Client: Which surface of the target, a DUF4326 domain-containing protein from Acetobacteraceae, does this nanobody cover?

The target sequence is MTMPDAPRRIQLRRTKGWRMPEGAVSVARPTKWGNRCRVEHVQGIGWCCTDVSTGTSTTAAGPREAHAMAVERHRADVMAQPDLVVAAKRELRGKDLGCWCPESMPCHADVWLEVANG

The starting nanobody is QVQLQESGGGLVQAGGSLRLSCAASGRTFSNYAMGWFRQAPGKEREFVTAITPDGSFTNYADSVKGRFTISRDNAKNTAYLQMNSLKPEDTAVYYCAGPAEDEDADFSDLAYWGQGTQVTVSS

Here is the predicted structure of the unmutated complex.
């Protein structure tokens, strides 16, 4: 008997014809699984990580650093909420998780994969 | 759904001032950067200015630097453009714009635009 493939991260796309694979769950905002921080590049300013609860923006040296900052802030926020962790183990376990972040970047969905399946 | 609505445009003499407003709805305004763009007749839409979600950083096109000031009031879901020392070359339709919901949206890949407000500067 072979082990089933581990659940993985899926990049959400806006391209015409793209659809979420059956059984996958989006963890993008506005779901309750949404990233604690929003990462964006602002013309002439640079890469920013903005805390969605406080509105505070922090600039980073580049896109990877901004995404890493967002992940670490999201991890801290999730681990402070035991009820949300319990919900993730119930609702997200074994499911592929969709988010907007490029596949090459760290993403808050990685936190949810760890929490739900660990 | 996200909506952006500009106001405050009009006719003004060269050297004068105008203040544009951009009212936003349909999402948590304070989580998103905002920008102003303009389009003169027969020209491409061009970047004017941008502001970070908390207002701590701004950027201006060279042509408006020192004359225009972007600001935002997150409690009122509104961005502003104070335009001083206006020149006939500033005549354009002015648009506020905001980024897509994507986690790493590039500001140049803007998803939401207002309808625009006309600014006309007479010599």
């Amino acid at each position: 008997m072979t082990m089933p493939d581990a659940p993985r991260r899926i990049q959400l796309r806006r391209t015409k014809g793209w659809r979420m694979p059956e059984g996958a769950v989006s963890v993008a905002r506005p779901t309750k699984w949404g990233n604690r921080c929003r990462v964006e590049h602002v013309q002439g300013i640079g890469w920013c990580c903005t805390d969605v609860s406080t509105g505070t923006s922090t600039t980073a040296a580049g896109p990877r650093e901004a995404h890493a900052m967002a992940v670490e802030r999201h991890r801290a926020d999730v681990m402070a909420q035991p009820d949300l962790v319990v919900a993730a183990k119930r609702e997200l376990r074994g499911k592929d998780l969709g988010c907007w972040c490029p596949e090459s970047m760290p993403c808050h969905a990685d936190v949810w994969l760890e929490v739900a399946n660990g | 759904q996200v909506q952006l609505q500009e106001s405050g445009g009009g006719l003004v003499q060269a050297g004068g001032s105008l203040r544009l407003s951009c009212a936003a709805s349909g999402r948590t305004f304070s989580n998103y950067a905002m920008g102003w763009f303009r389009q003169a007749p027969g020209k491409e839409r061009e970047f004017v200015t941008a502001i970070t979600p908390d207002g701590s950083f701004t950027n201006y096109a060279d042509s408006v630097k020192g004359r225009f000031t972007i600001s935002r009031d997150n409690a009122k879901n509104t961005a502003y453009l104070q335009m001083n020392s206006l020149k006939p070359e500033d005549t354009a339709v002015y648009y506020c714009a905001g980024p897509a919901e994507d986690e790493d949206a590039d500001f140049s890949d803007l998803a939401y635009w207002g309808q625009g407000t006309q600014v006309t500067v007479s010599s």

Consultant: Mostly the strands and loops from Arg38 to Thr59, plus a neighbouring patch with Arg14, Arg29 and Trp100. The binder's CDR1 and CDR2 lie along the strands, while its acidic CDR3 reaches the arginines. Numbering is sequential along each chain, not by an antibody scheme. All structures and binding outcomes here are computed, not measured.

Client: How does D106Y change affinity for the target?

Consultant: It probably lowers it. The binder's Asp106, in CDR3, only grazes the target's His41, yet with tyrosine there the complex cannot be modelled reliably. So slight a contact doesn't explain the decline. We keep the starting sequence as the working design.

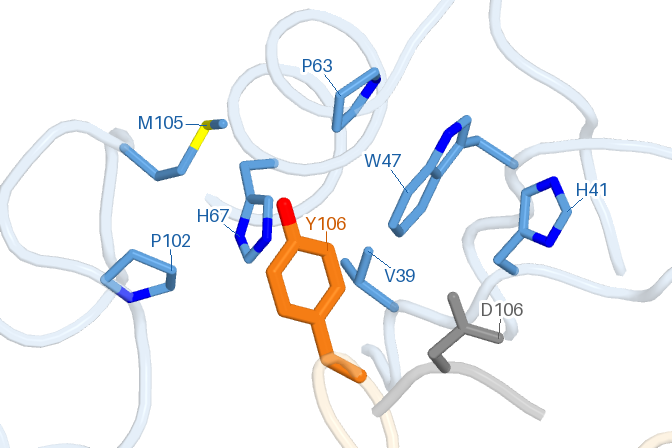
D106Y near the target's His41 and Trp47, with the old side chain gray, the new one orange and target residues blue. These views use one predicted model apiece and draw its polar contacts as dashes; some don't hold up in repeat predictions, and the text doesn't count them.

Client: Would P53K, F57I, D106N and F107Y together make binding worse or better?

Consultant: Much worse, by prediction. In CDR2, Pro53 rests on the target's Thr50, and Phe57 on Ile45 and Thr59; in CDR3, Phe107 meets Val42 and Asp106 brushes His41. The variant has no dependable placement. Exchanging a rigid proline for lysine might loosen CDR2, but no replacement can be singled out.

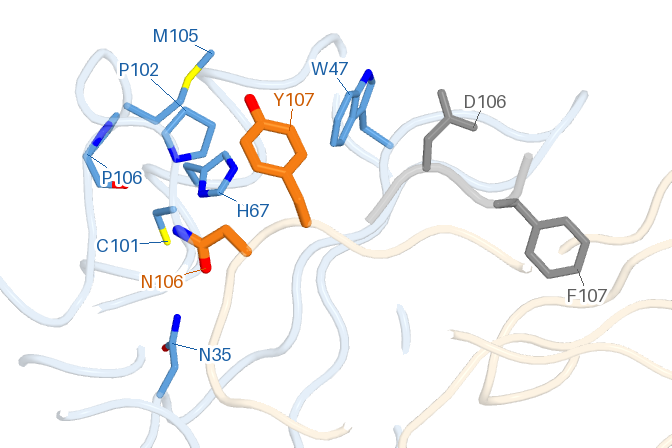
F107Y and D106N laid onto the earlier design's pose, near the target's Trp47, His67 and Pro102.

Client: Will P53R, N59T, A105Y and D106N let the binder engage more strongly?

Consultant: No, far less strongly in the model. Besides changing Pro53 and Asp106, this alters Asn59, which hydrogen-bonds to the backbone of the target's Gln43, and Ala105, which pairs backbone to backbone with His41. No trustworthy arrangement emerges, so the cause is unclear, and the working design stands.

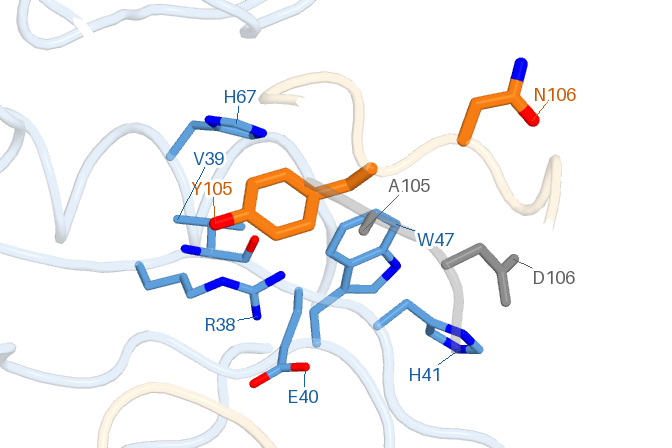
D106N and A105Y laid onto the earlier design's pose, beside the target's Arg38 to His41.

Client: Is binding diminished in the N31I variant?

Consultant: No, it is predicted to be enhanced. The binder's Asn31, in CDR1, lies against the target's Val52, and isoleucine keeps that partner. A branched hydrocarbon plausibly suits valine better than an amide, which pays a price for leaving water. N31I enters the working design.

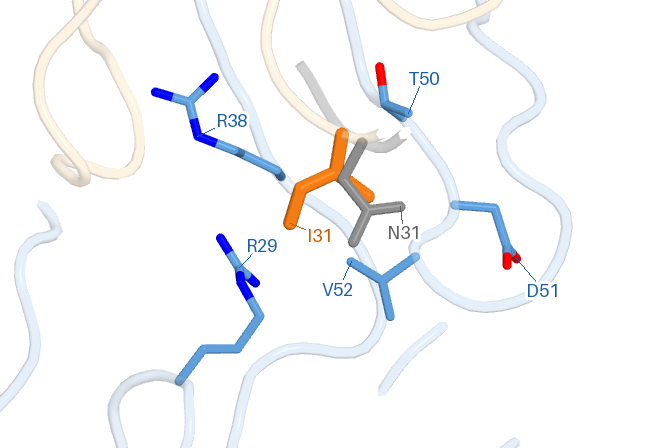
N31I beside the target's Val52, Thr50 and Arg38.

Client: Does D54H reduce the binder's affinity?

Consultant: Yes, predicted affinity falls sharply. Asp54 in CDR2 sits along the target's Gly55, Thr56 and Ser57, hydrogen-bonding to the Ser57 backbone. Histidine retains only Gly55, and farther away the binder's Phe107 loses its backbone bond to His41 and its contact with Gln43. The compact carboxylate seems to anchor this edge in a way the ring cannot.

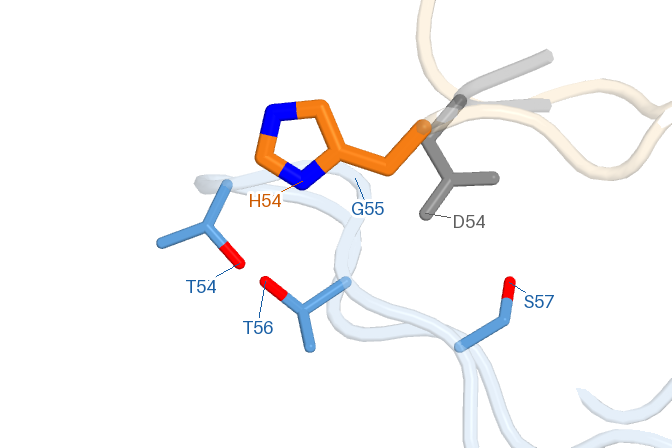
D54H beside the target's Gly55, Thr56 and Ser57.

Client: Where does the combination of I31F, T58D, D106G and F107L belong: stronger binder, weaker binder or no change?

Consultant: A much weaker binder, as modelled. Phe31 still meets the target's Val52, and position 58 stays marginal to Ile45. But Gly106 lacks the hydrogen bond that Asp106 makes to His41 in the working design, and Leu107 gives up phenylalanine's hold on His41, Val42 and Gln43. The binder's Ala33 also loses its bond to Glu40. New polar contacts with Arg29 and His41 apparently cannot compensate, though the blame can't be divided.

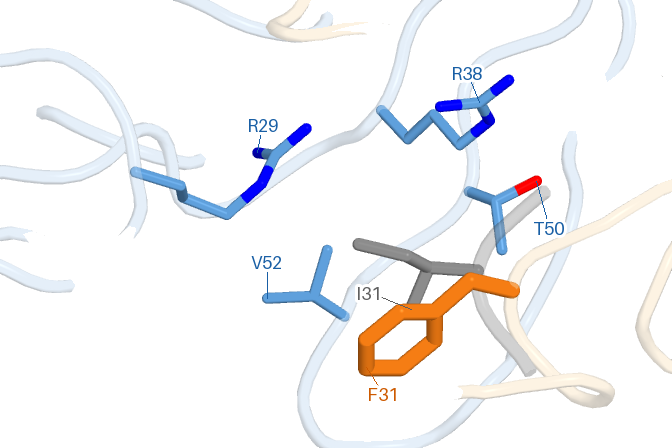
I31F near the target's Val52, Thr50 and Arg38.

Client: What do I31L, A33I, F57I and D109N do to affinity?

Consultant: They probably lower it greatly. The binder's Ile31 covers Val52, Ala33 bonds through its backbone to Glu40 and touches Val42, Phe57 covers Ile45 and Thr59, and Asp109 has no consistent partner. The variant cannot be placed with confidence. Crowding at position 33 is conceivable, but unproven.

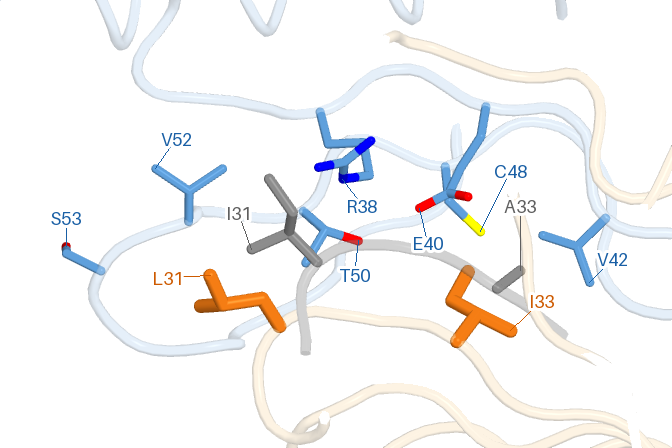
I31L and A33I near the target's Glu40, Val42 and Val52.

Client: And would A33H alone make it worse or better?

Consultant: Worse, according to the prediction. Histidine hydrogen-bonds to the target's Glu40 and Ser57 and reaches Cys48 as well as Val42, but the binder shifts. Although some contacts form elsewhere, its Thr52 leaves Ile45, and its Asp54 loses Thr56 and the Ser57 backbone bond. I infer that alanine's small size lets CDR2 seat properly, so we retain it.

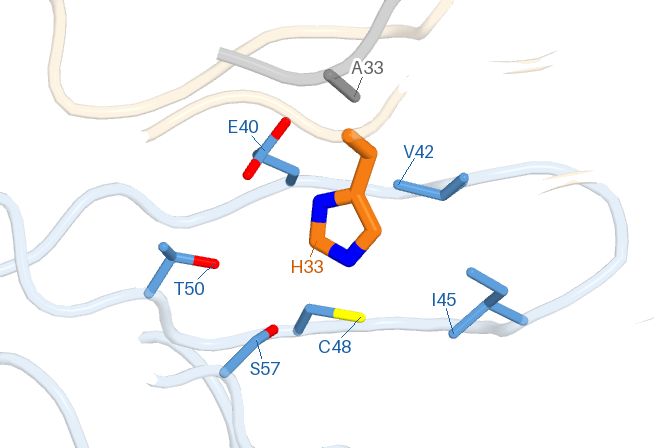
A33H among the target's Glu40, Val42, Cys48 and Ser57.

Client: Will I31E, E101Q, D104L and F107Y make it engage more strongly?

Consultant: No, it is expected to engage far less strongly. Ile31 on the target's Val52 becomes charged, while Asp104, which bonds backbone to backbone with Val39 and touches Trp47, His67 and Pro102, becomes nonpolar. Phe107 on His41 to Gln43 gains a hydroxyl; Glu101 is peripheral. Charge beside valine could be costly, but with no credible structure that remains a guess.

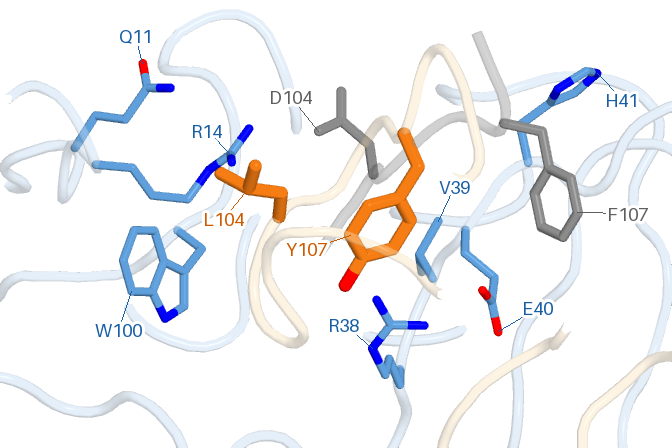
D104L and F107Y laid onto the earlier design's pose, near the target's Arg14, Val39 and His41.

Client: Is binding diminished with A105V?

Consultant: No, predicted binding is about the same. Ala105's backbone bond to the target's His41 gives way to glancing contacts with Val39, Glu40 and His41, and the binder's Asp104 leaves His67. That bond appears dispensable, but valine brings no advantage, so the working design is unchanged.

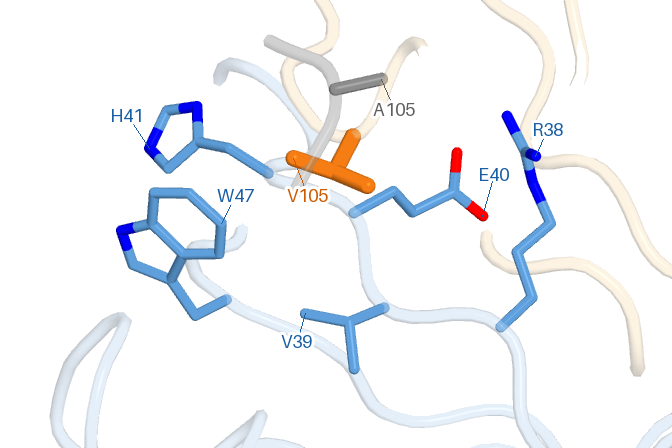
A105V beside the target's Val39, Glu40 and His41.

Client: Do T52L, A105Y, D106Y and F107Y reduce affinity?

Consultant: No, computed affinity increases. Where Thr52 touches only the target's Ile45, leucine also reaches Cys48 and Ser57, plausibly filling a partly nonpolar patch. CDR3 rearranges: Tyr105 lies on Arg38, Tyr106 now supplies the backbone pairing with His41, and Tyr107 moves to Trp47 and Pro102. The binder's Asp109 gains hydrogen bonds to His41 and the Gln43 backbone, while Ala100 loses its bond to Arg38.

Each tyrosine has already appeared in a variant with weaker predicted binding, D106Y on its own, so context seems to matter. All four replacements join the working design, with none credited individually.

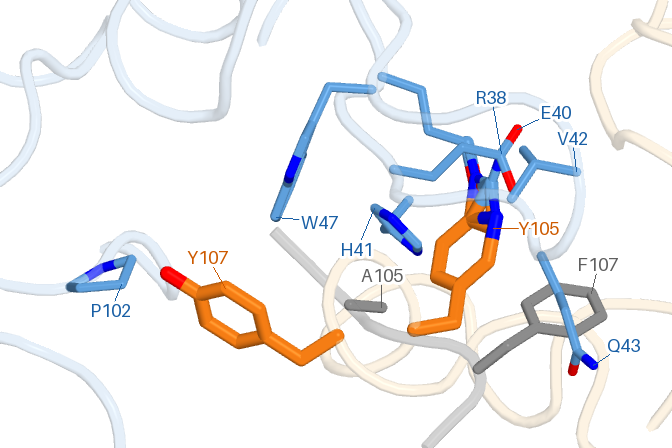
A105Y and F107Y near the target's Arg38, His41, Trp47 and Pro102.

Client: How would you sort A50V, E103R, Y105E and Y106L: stronger, weaker or no change?

Consultant: Far weaker, by prediction. The binder's Glu103 forms a salt bridge with the target's Arg14, whereas arginine puts positive charge against positive. Glu105 leaves Arg38 for His67 and Cys101, Leu106 loses the His41 backbone bond, and Val50 adds Gly44 to its Ile45 contact. Repulsion is a likely contributor, though it isn't isolated. None is carried forward.

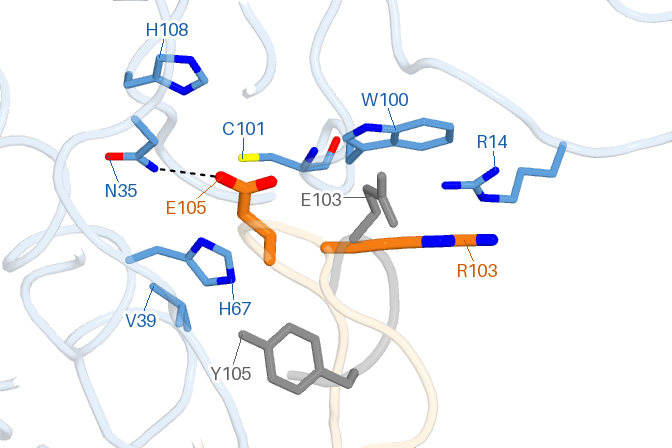
Y105E and E103R, with the old binder laid onto the new pose, near the target's Arg14, His67 and Trp100.

Client: How does L110F change affinity?

Consultant: It probably raises it. Leu110 in CDR3 touches the target's Val42, while phenylalanine lies against Gln43, whose flat amide may suit an aromatic face. The binder's Ala100 regains its backbone bond to Arg38 and Tyr107 leaves Pro102, so some benefit may come from the loop resettling. The working design takes L110F.

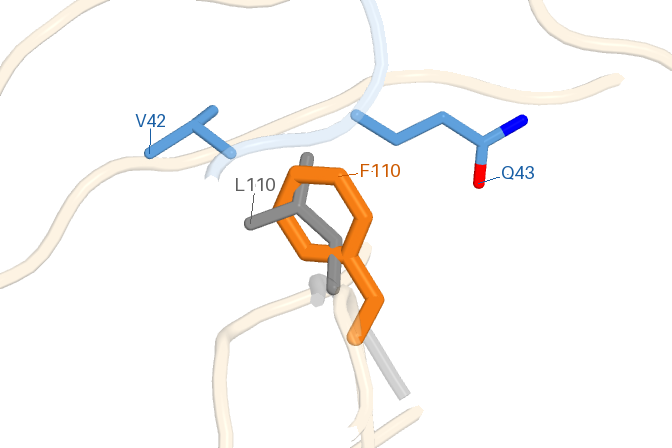
L110F beside the target's Val42 and Gln43.

Client: Would D54L make binding worse or better?

Consultant: Worse, as modelled. Like histidine, leucine keeps only the target's Gly55, losing Thr56 and Ser57. It resembles aspartate in shape but cannot accept a hydrogen bond, which suggests that the bond to the Ser57 backbone matters. The binder's Glu103 also loses its Arg14 salt bridge, despite new contacts from Pro53 and Tyr106. Asp54 stays.

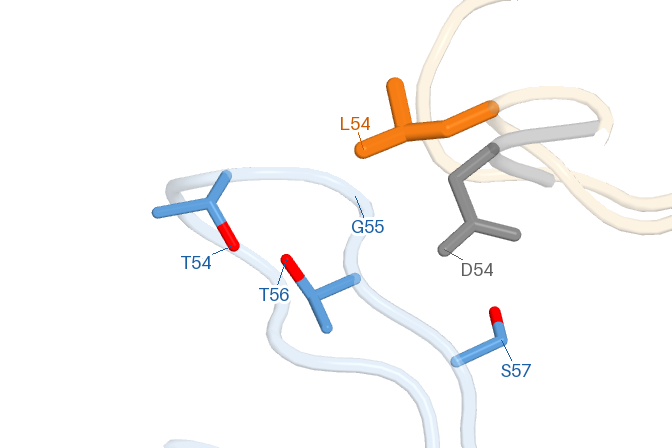
D54L beside the target's Gly55, Thr56 and Ser57.

Client: Will D109T let the binder engage more strongly?

Consultant: No, less strongly in the prediction. Asp109 in CDR3 now hydrogen-bonds to the target's His41 and also touches Gln43. Threonine merely skims His41, and the binder's Asp102 loses its salt bridge to Arg38. A shorter, neutral side chain seems unable to hold this part of the loop in place, so aspartate remains.

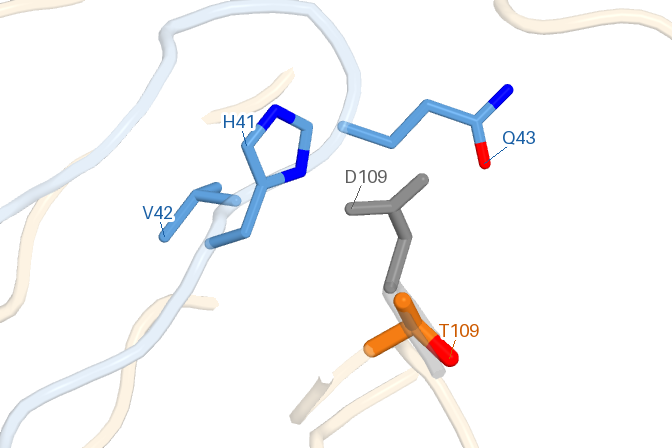
D109T beside the target's His41, Val42 and Gln43.

Client: Which design comes out best overall?

Consultant: The one carrying N31I, T52L, A105Y, D106Y, F107Y and L110F. It is predicted to bind far better than the start, with a confidently modelled interface.

Its sequence is QVQLQESGGGLVQAGGSLRLSCAASGRTFSIYAMGWFRQAPGKEREFVTAILPDGSFTNYADSVKGRFTISRDNAKNTAYLQMNSLKPEDTAVYYCAGPAEDEDYYYSDFAYWGQGTQVTVSS

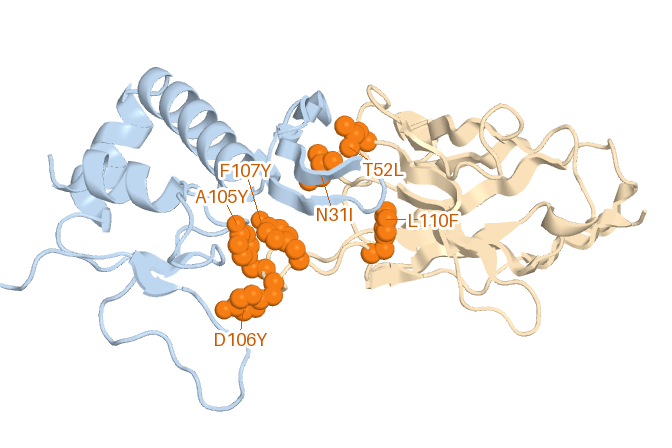
The whole final complex, with the target pale blue, the binder pale orange and side chains that differ from the start as orange spheres.

Client: So what does this target want from a binder?

Consultant: The predictions favor nonpolar cover for its strands and nearby loops: the binder's Ile31 on Val52, a small Ala33 by Val42, Leu52 and Phe57 around Ile45, and Phe110 on Gln43. They favor aspartate at binder positions 54 and 109, hydrogen-bonding to the Ser57 backbone and to His41.

The target's Arg14, Arg29 and Arg38 are met by the binder's acidic Asp102, Glu103 and Asp104. In the final model Tyr105 settles against His67 and the Trp100 to Pro102 loop, though support for the added tyrosines comes only as a group with Leu52.

The predictions disfavor bulk at position 33, histidine or leucine at 54, and threonine at 109. More tentatively, since these changes never come alone, they argue against replacing Pro53 or Phe57 and against facing Arg14 with a positive charge.